# Fitting a minibinder to a four-helix bundle

The target is a four-helix bundle protein from Candidatus Roizmanbacteria, or possibly one domain of it.

Target sequence: MYRFENLIVWNKSLEVVKKIYLFSEKLNDFALKDQLRRAATSVPINIAEGSGAEKDKEFKRYLYISRKSLFETLACLKIIKLLYKKEDKTIEEKINEVGKLLNGLIKKVKLSV

Starting binder, 81 residues: SVKFSKIARLFLEVAEDPFAWAYDAADDYDDGDEDDEEFLREAFDVVRRLLIRNFKRVTGDGDEVRDFRREFKSKSSSVLS

A model of the two together, with the target as the first chain:
């Protein structure tokens, strides 16, 4: 079992990805759909990449990329709401939960440096 | 009173969430971390580019985009204070 598989934030980010794929399945704006899905999947990928880093500074760099991707995911959802009146507040709630966990992890890594 | 475009109102709504993530317990961890300031600047830039691109592509409303660019410039300068 890889170390990142024990991270709560990684597991919850996978839940976000699953919800994003289900939410966007019927979206006909393919450019925005692709952008949303790429941003969402980047979140757990960068957490996993960072957890394998040799140095905490590199781990933190990947966590920053992950946090930016999570915010991009949320931004895409809000743009979809604006343009297509399509939303799912349970996804936004999960994103905010992941965001707080991710920032807590970032701050924990900064303190160990 | 100042009227905000639809885009600017959406930008403000989206921008509030990264602040909540960064400052969940403001006294515990952060006395003006440069990395958090850079994150917020990058996050706002991402939102600005995404919003302009997709709104313009879907609606073609150039006046709304122009008004947003003017309003965004003002709002981004106040966020870092």
């Amino acid at each position: 079992m890889y170390r990142f598989e024990n991270l709560i934030v990684w597991n919850k980010s996978l839940e976000v990805v699953k919800k994003i794929y289900l939410f966007s399945e019927k979206l006909n704006d393919f450019a925005l759909k692709d952008q949303l899905r790429r941003a969402a999947t980047s979140v757990p990928i960068n957490i996993a990449e960072g957890s394998g880093a040799e140095k905490d500074k590199e781990f933190k760099r990947y966590l920053y990329i992950s946090r930016k991707s999570l915010f991009e995911t949320l931004a895409c959802l809000k743009i979809i709401k604006l343009l297509y009146k399509k939303e799912d507040k349970t996804i936004e709630e999960k994103i905010n939960e992941v965001g707080k966990l991710l920032n807590g992890l970032i701050k924990k890594v900064k303190l160990s440096v | 009173s100042v009227k905000f475009s639809k885009i600017a109102r959406l930008f403000l709504e989206v921008a509030e969430d990264p602040f909540a993530w960064a400052y969940d317990a403001a006294d515990d961890y952060d006395d003006g971390d440069e990395d958090d300031e850079e994150f917020l600047r990058e996050a706002f830039d991402v939102v600005r580019r995404l919003l302009i691109r997709n709104f313009k592509r879907v609606t073609g409303d150039g006046d709304e985009v122009r008004d947003f660019r003017r309003e965004f410039k003002s709002k981004s300068s106040s966020v870092l204070s």

Every structure and every change in binding here comes from computation, not experiment.

The starting binder lies across the target's helices. In its first helix, L10 rests on target L82, V14 on target A75 and K78, and W21 among target L70, F71, I95, N96 and G99. Its third helix runs from target Y64 past F71 to I79 and L83, with binder N54 hydrogen-bonding to target Q35. Binder D30, D33 and R57 form salt bridges with target K107, K110 and D29, respectively.

Each step mutates the running best, which is initially this design. All mutated positions are the binder's.

## Around the target's F71 and L82

Problem: Imagine a binder with D to Q at position 36 and A to S at position 43. D36 has no lasting contact, and A43 rests on target F71. How would its affinity compare?

Solution: Predicted affinity is comparable, so the starting design stays. Q36 remains free and S43 still meets target F71, probably because serine is nearly as small as alanine.

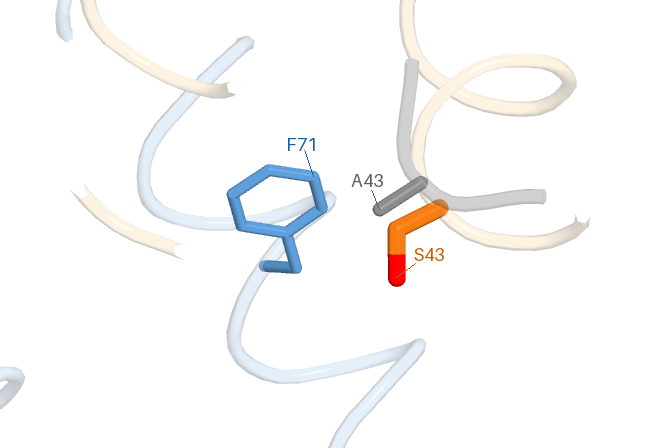
A to S at position 43 beside target F71, with the old side chain gray, the new one orange and target residues blue. The close-ups each come from a single predicted structure, whose polar contacts are dashed; the text follows the consensus of the predictions, so the two can differ.

Problem: How does a variant with L to Q at position 10 and A to T at position 26 compare? L10 lies against target L82, while A26 has no regular partner.

Solution: It is predicted to outperform the starting design and becomes the running best. Q10 still lies against target L82, and T26 finds no regular partner, so the contacts do not explain the gain.

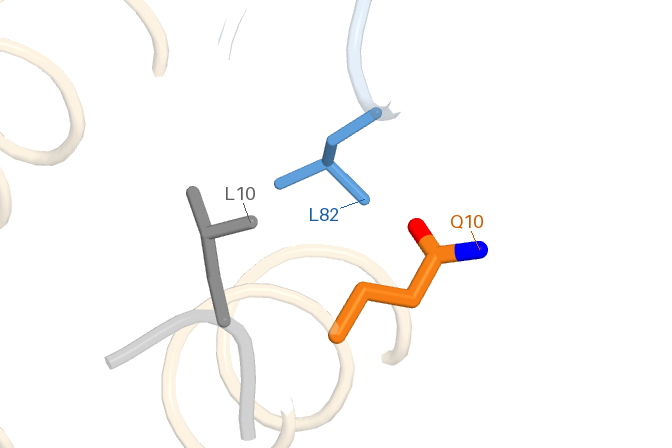
L to Q at position 10 near target L82, with the old binder overlaid on the new pose.

Problem: What affinity change is expected from Y to W at position 29 and V to A at position 58? Y29 now has no lasting contact, and V58 touches target L83.

Solution: A decrease is expected, and both are dropped. The pose shifts, with W29 against target R67, L70, F71 and G99 and hydrogen-bonded to N96 and N103. A58 loses target L83. The large ring may gain its contacts at the expense of the overall fit.

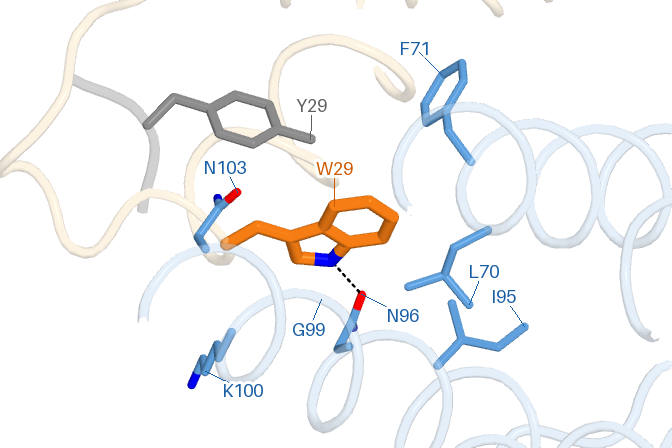
Y to W at position 29 near target F71, N96 and N103, with the old binder overlaid on the new pose.

Problem: True or false: F to T at position 39 with R to I at position 53 changes binding very little. F39 grazes target R67, and R53 grazes target Q35.

Solution: True, by prediction, so the running best stands. T39 meets target Y64 and hydrogen-bonds to R67, while I53 stays marginal. Neither old side chain seems to have contributed much.

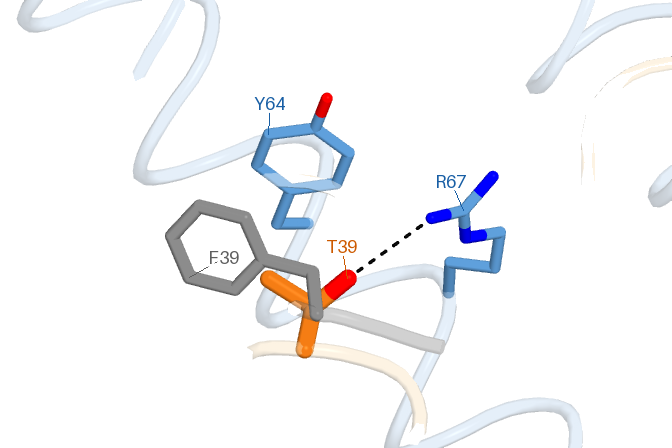
F to T at position 39 beside target Y64 and R67.

Problem: Tell me if Y to N at position 29 with A to D at position 43 compromises binding. Y29 is unengaged, and A43 sits on target F71.

Solution: No, predicted binding is intact, though neither is kept. N29 hydrogen-bonds to target K110, while D43 touches target K68 and F71 and forms a salt bridge with R67. These polar bonds may only repay the cost of shedding water.

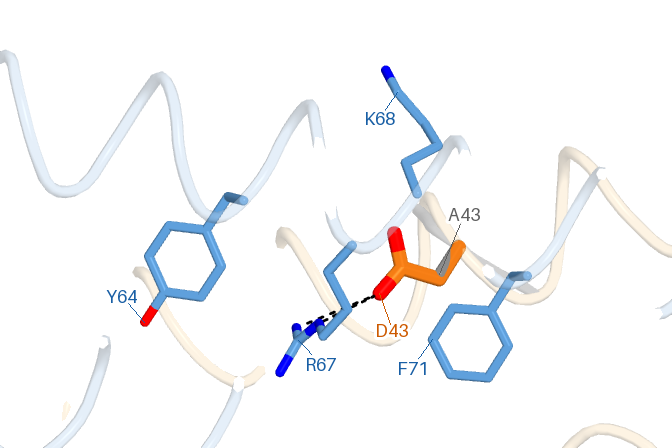
A to D at position 43 among target Y64, R67, K68 and F71.

## The target's I79 patch and Y64

Problem: Imagine F to S at position 11 and A to Y at position 43. F11 covers target L82 and L83, and A43 meets target F71. How would affinity compare?

Solution: Predicted affinity is lower, and the pair is discarded. The variant cannot be placed reliably, so its contacts are unknown. Serine may uncover a hydrophobic patch, or tyrosine may crowd target F71.

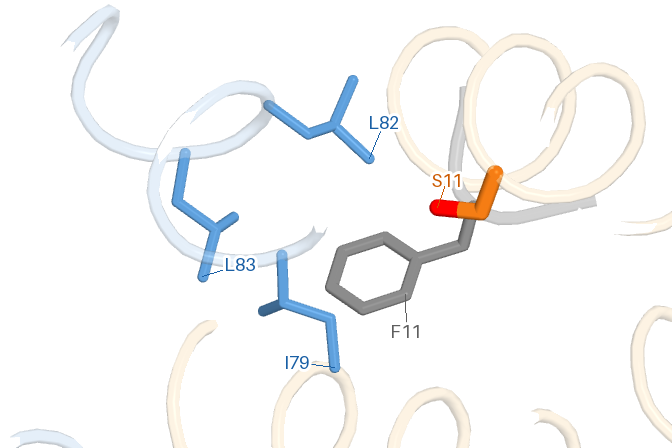
F to S at position 11 near target I79, L82 and L83.

Problem: I would like to know how F to Y at position 39 with V to G at position 46 compares. F39 skims target R67, and V46 presses on target K68 and E72.

Solution: The variant outperforms the running best in the prediction and replaces it. Y39 lies on target Y64, while G46 hardly reaches its neighbors. Binder I7, D36 and V47 gain contact with target L82, Y64 and E72, respectively. Removing valine may let the helix settle closer, though the tyrosine could also be responsible.

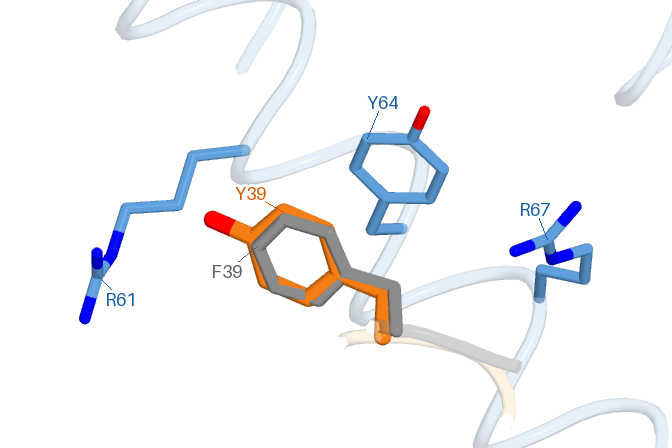
F to Y at position 39 beside target R61, Y64 and R67.

Problem: What is expected from Y to W at position 29 and D to F at position 36? Y29 has no steady partner, while D36 now touches target Y64 and pairs with R67.

Solution: A decrease in predicted affinity, so neither stays. W29 reaches target N103, but F36 only brushes target R67, and binder D30 loses a salt bridge to target K110. Lost charge pairs, or the bulk at position 29, are plausible causes.

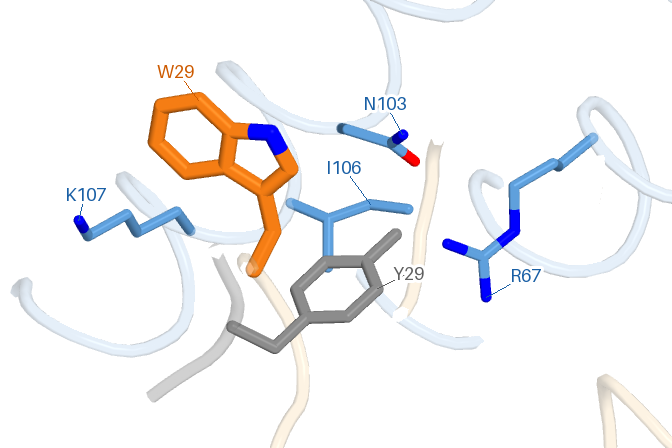
Y to W at position 29 near target R67, N103 and K107.

Problem: True or false: A to V at position 22 with L to K at position 51 changes binding very little. A22 touches target F71, and L51 touches target I79.

Solution: False; predicted binding deteriorates sharply, and both are dropped. No dependable pose emerges. Lysine would put a charge against hydrophobic target I79, and branched valine may suit the first helix poorly.

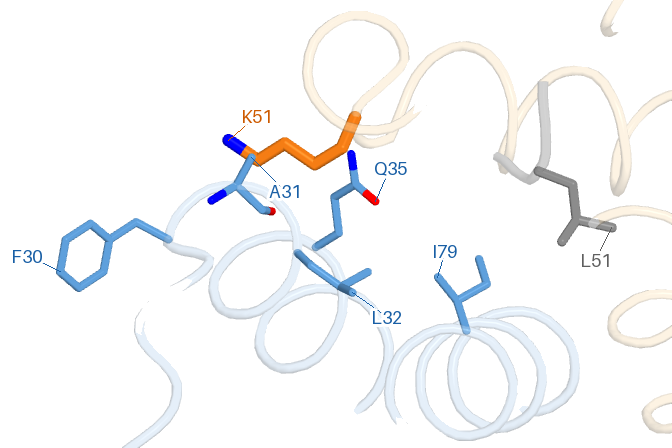
L to K at position 51 near target L32, Q35 and I79, with the variant overlaid on the earlier pose.

## The faces flanking the target's F71

Problem: Tell me if A to M at position 22 with A to H at position 25 compromises binding. A22 rests on target F71, and A25 just reaches target N103.

Solution: No, modelled binding is about the same, and the running best stays. M22 keeps target F71, and H25 still only skims target N103. Flexible methionine seems to be accommodated, and gains and losses elsewhere may cancel.

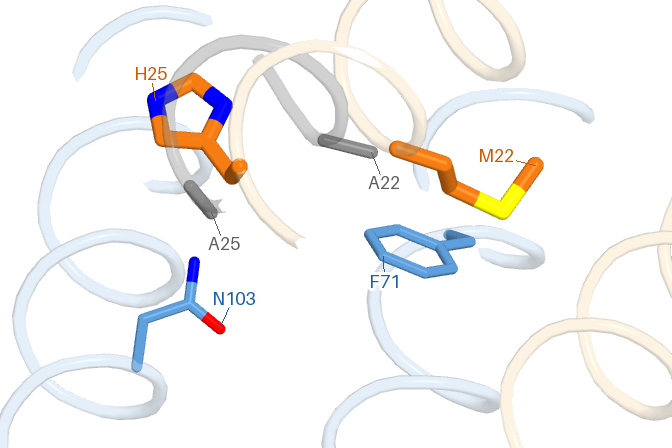
A to H at position 25 and A to M at position 22 beside target N103 and F71.

Problem: Imagine A to Q at position 22 and N to D at position 54. A22 meets target F71, while N54 touches target I79 and hydrogen-bonds to Q35. How would affinity compare?

Solution: Predicted affinity is much lower, and the pair is set aside. Q22 still meets target F71, and D54 keeps target I79 but loses the bond to Q35. An unpaired charge beside a hydrophobic residue is likely costly, as may be a polar group against the ring.

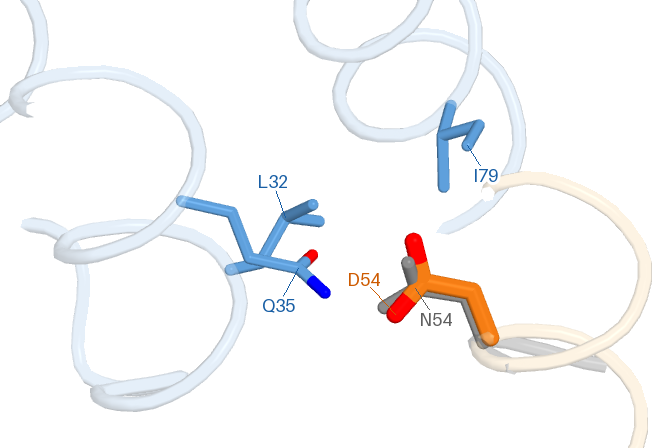
N to D at position 54 among target L32, Q35 and I79.

Problem: How does Y to F at position 29 with A to K at position 43 compare with the running best? Y29 is free of the target, and A43 nestles against target K68 and F71.

Solution: It is predicted to fall far short and is not kept. The pose moves, F29 meets target R67, and K43 retains only target F71. Binder D30 and D36 lose their salt bridges. A long, positive side chain near target R67 and K68 may push the helix away.

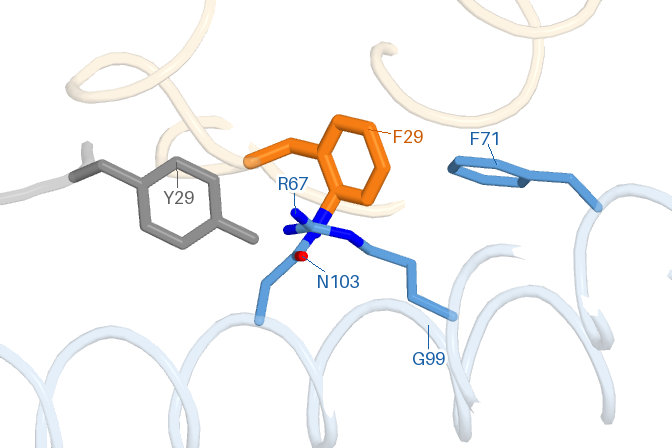
Y to F at position 29 near target R67, F71 and N103, with the old binder overlaid on the new pose.

Problem: What change is expected from W to H at position 21 and Y to L at position 39? W21 now leans on target L74, and Y39 on target Y64.

Solution: A decrease is expected, so both are dropped. L39 keeps target Y64, but H21 holds no lasting contact, and binder L40 and V47 lose target F71 and A75. The smaller, more polar histidine probably fills tryptophan's space poorly.

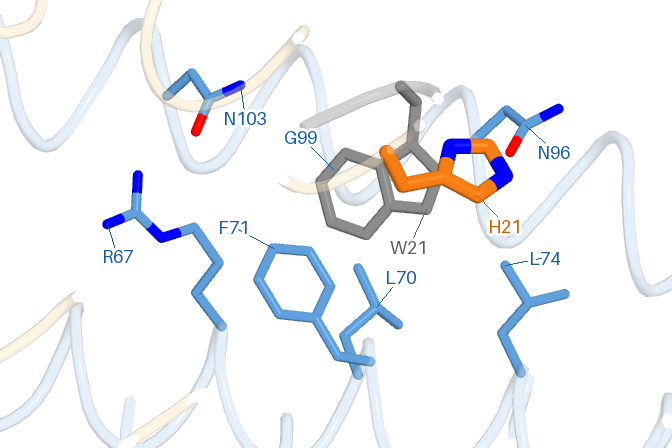
W to H at position 21 near target L70, F71 and L74.

## Along the target's K68 and Q35

Problem: True or false: R to Q at position 49 with R to K at position 53 changes binding very little. R49 sits near the like charge of target K68, and R53 brushes target Q35.

Solution: True in the prediction, and the running best is unchanged. Q49 has no steady contact, and K53 still brushes target Q35. Any repulsion removed was probably weak, as is common for exposed charges.

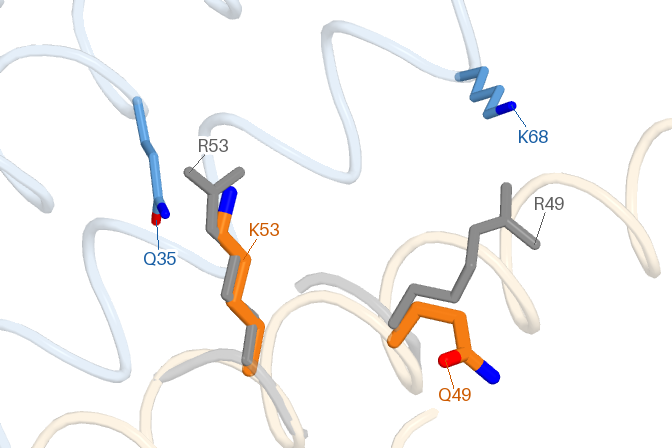
R to K at position 53 and R to Q at position 49 near target Q35 and K68.

Problem: Tell me if G to R at position 46 with R to A at position 57 compromises binding. G46 scarcely touches target K68 and E72, while R57 pairs with target D29 and touches A31.

Solution: Yes, predicted binding is compromised, and neither is kept. R46 lies on target K68 and forms a salt bridge with E72, but A57 loses both partners, and binder V47 leaves target E72. The new bridge may not repay the lost one, or arginine may crowd the helix.

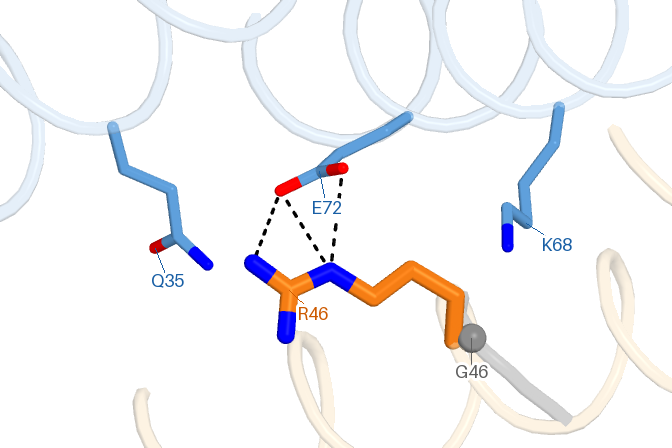
G to R at position 46 beside target Q35, K68 and E72.

## From the target's L74 to N103

Problem: Imagine W to F at position 21 and D to S at position 33. W21 touches target L74, and D33 now pairs with target K60. How would affinity compare?

Solution: Modelled affinity is lower, so the running best stays. F21 meets target L70, F71, L74 and G99, while S33 trades the salt bridge for a hydrogen bond to target K110. The broader packing does not explain the drop, which may reflect the lost charge or tryptophan's larger ring.

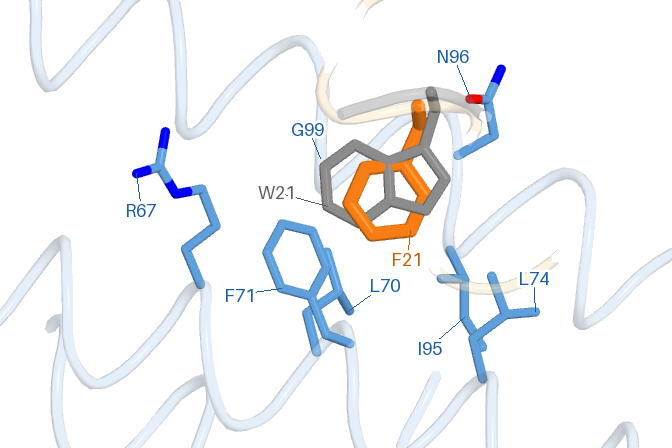
W to F at position 21 among target L70, F71, L74 and G99.

Problem: I would like to know how A to L at position 25 with Y to W at position 39 compares. A25 grazes target N103, and Y39 rests on target Y64.

Solution: It is predicted to match the running best closely and is not adopted. L25 reaches target L70, F71 and G99. W39 spreads over target Y64, R67 and K68 and hydrogen-bonds to the Y64 backbone. Contacts lost by binder I7, D30 and D36 may offset these gains.

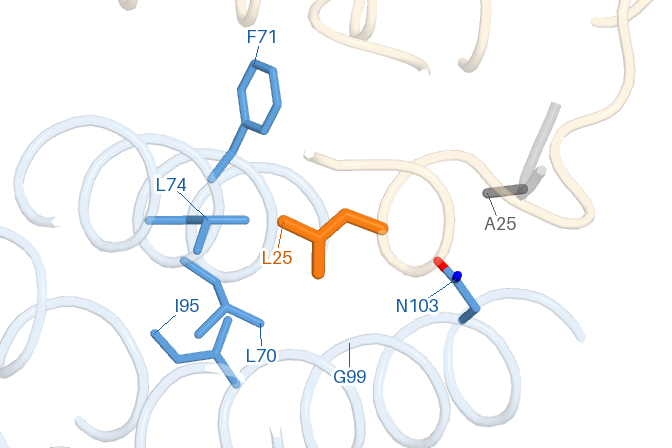
A to L at position 25 near target L70, F71 and G99, with the old binder overlaid on the new pose.

Problem: What affinity change is expected from D to M at position 28 and Y to H at position 39? D28 has no regular partner, and Y39 lies on target Y64.

Solution: None to speak of is predicted, so neither carries forward. M28 only skims target N103, and H39 keeps target Y64, apparently standing in for tyrosine.

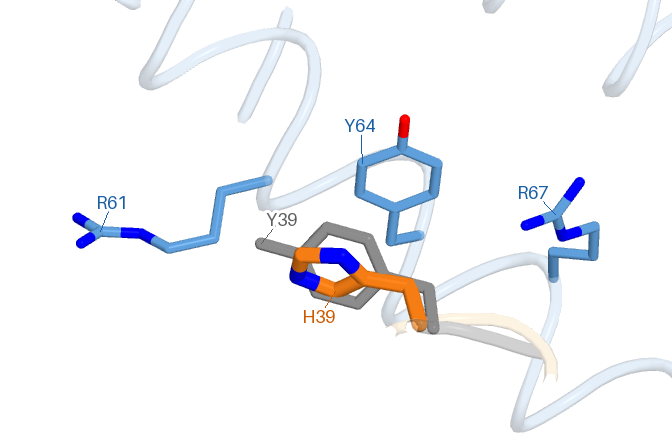
Y to H at position 39 beside target R61, Y64 and R67.

Problem: True or false: P to M at position 18 with A to H at position 25 changes binding very little. P18 has no lasting contact, and A25 grazes target N103.

Solution: False; predicted binding improves greatly, and this becomes the running best. M18 lies across target F71, L74, A75 and K78, and H25 meets target N96, G99 and K100. Binder W21 regains target I95 and its hydrogen bond to N96. Methionine adds hydrophobic surface and, unlike proline, a backbone hydrogen-bond donor, which may reseat the helix. H25 brought no predicted gain alongside M22, so M18 or the combination probably matters.

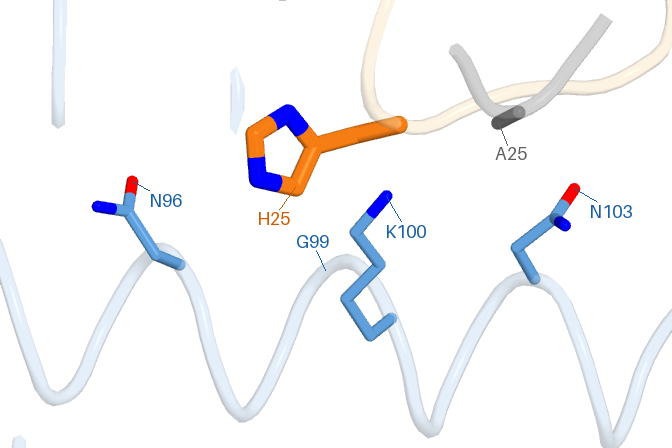
A to H at position 25 beside target N96, G99, K100 and N103.

## The whole interface

The best design carries Q10, M18, H25, T26, Y39 and G46. It is predicted to bind far better than the start, with a confidently modelled interface.

Its sequence: SVKFSKIARQFLEVAEDMFAWAYDHTDDYDDGDEDDEEYLREAFDGVRRLLIRNFKRVTGDGDEVRDFRREFKSKSSSVLS

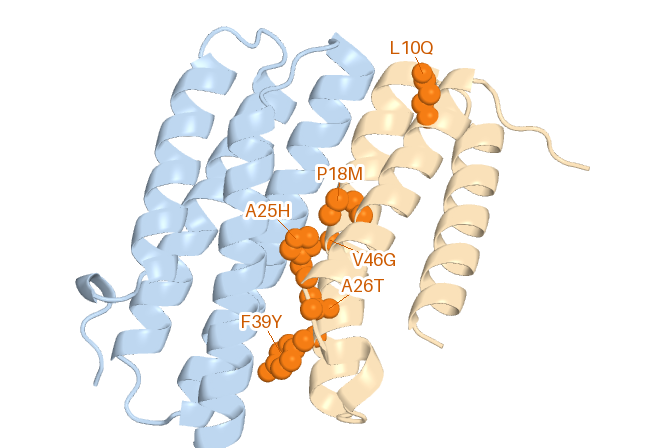
The final complex, with the target pale blue, the binder pale orange and side chains that differ from the start as orange spheres.

Because the mutations came in pairs, preferences at single positions are inferences. The predictions favor a largely hydrophobic enclosure for target F71, built from binder M18, W21, A22, L40, A43, F44 and V47. They favor methionine at position 18 together with histidine at 25, and tryptophan at 21, where it can both pack and hydrogen-bond to target N96. Binder F11 and L51 should stay hydrophobic against the target's I79 patch, with neutral N54 bonding to target Q35.

Small side chains suit positions 43 and 46, while position 39 accepts varied ones against target Y64. At the rim, the predictions favor acidic binder residues facing target R67, K107 and K110, and binder R57 facing target D29.

The changes to avoid are those found in variants with weaker predicted binding, chiefly tyrosine or lysine at 43, tryptophan or phenylalanine at 29, valine or glutamine at 22, smaller rings at 21, serine at 11, and charges at 51 or 54. Extra contacts alone are a poor guide, since they often come with losses elsewhere.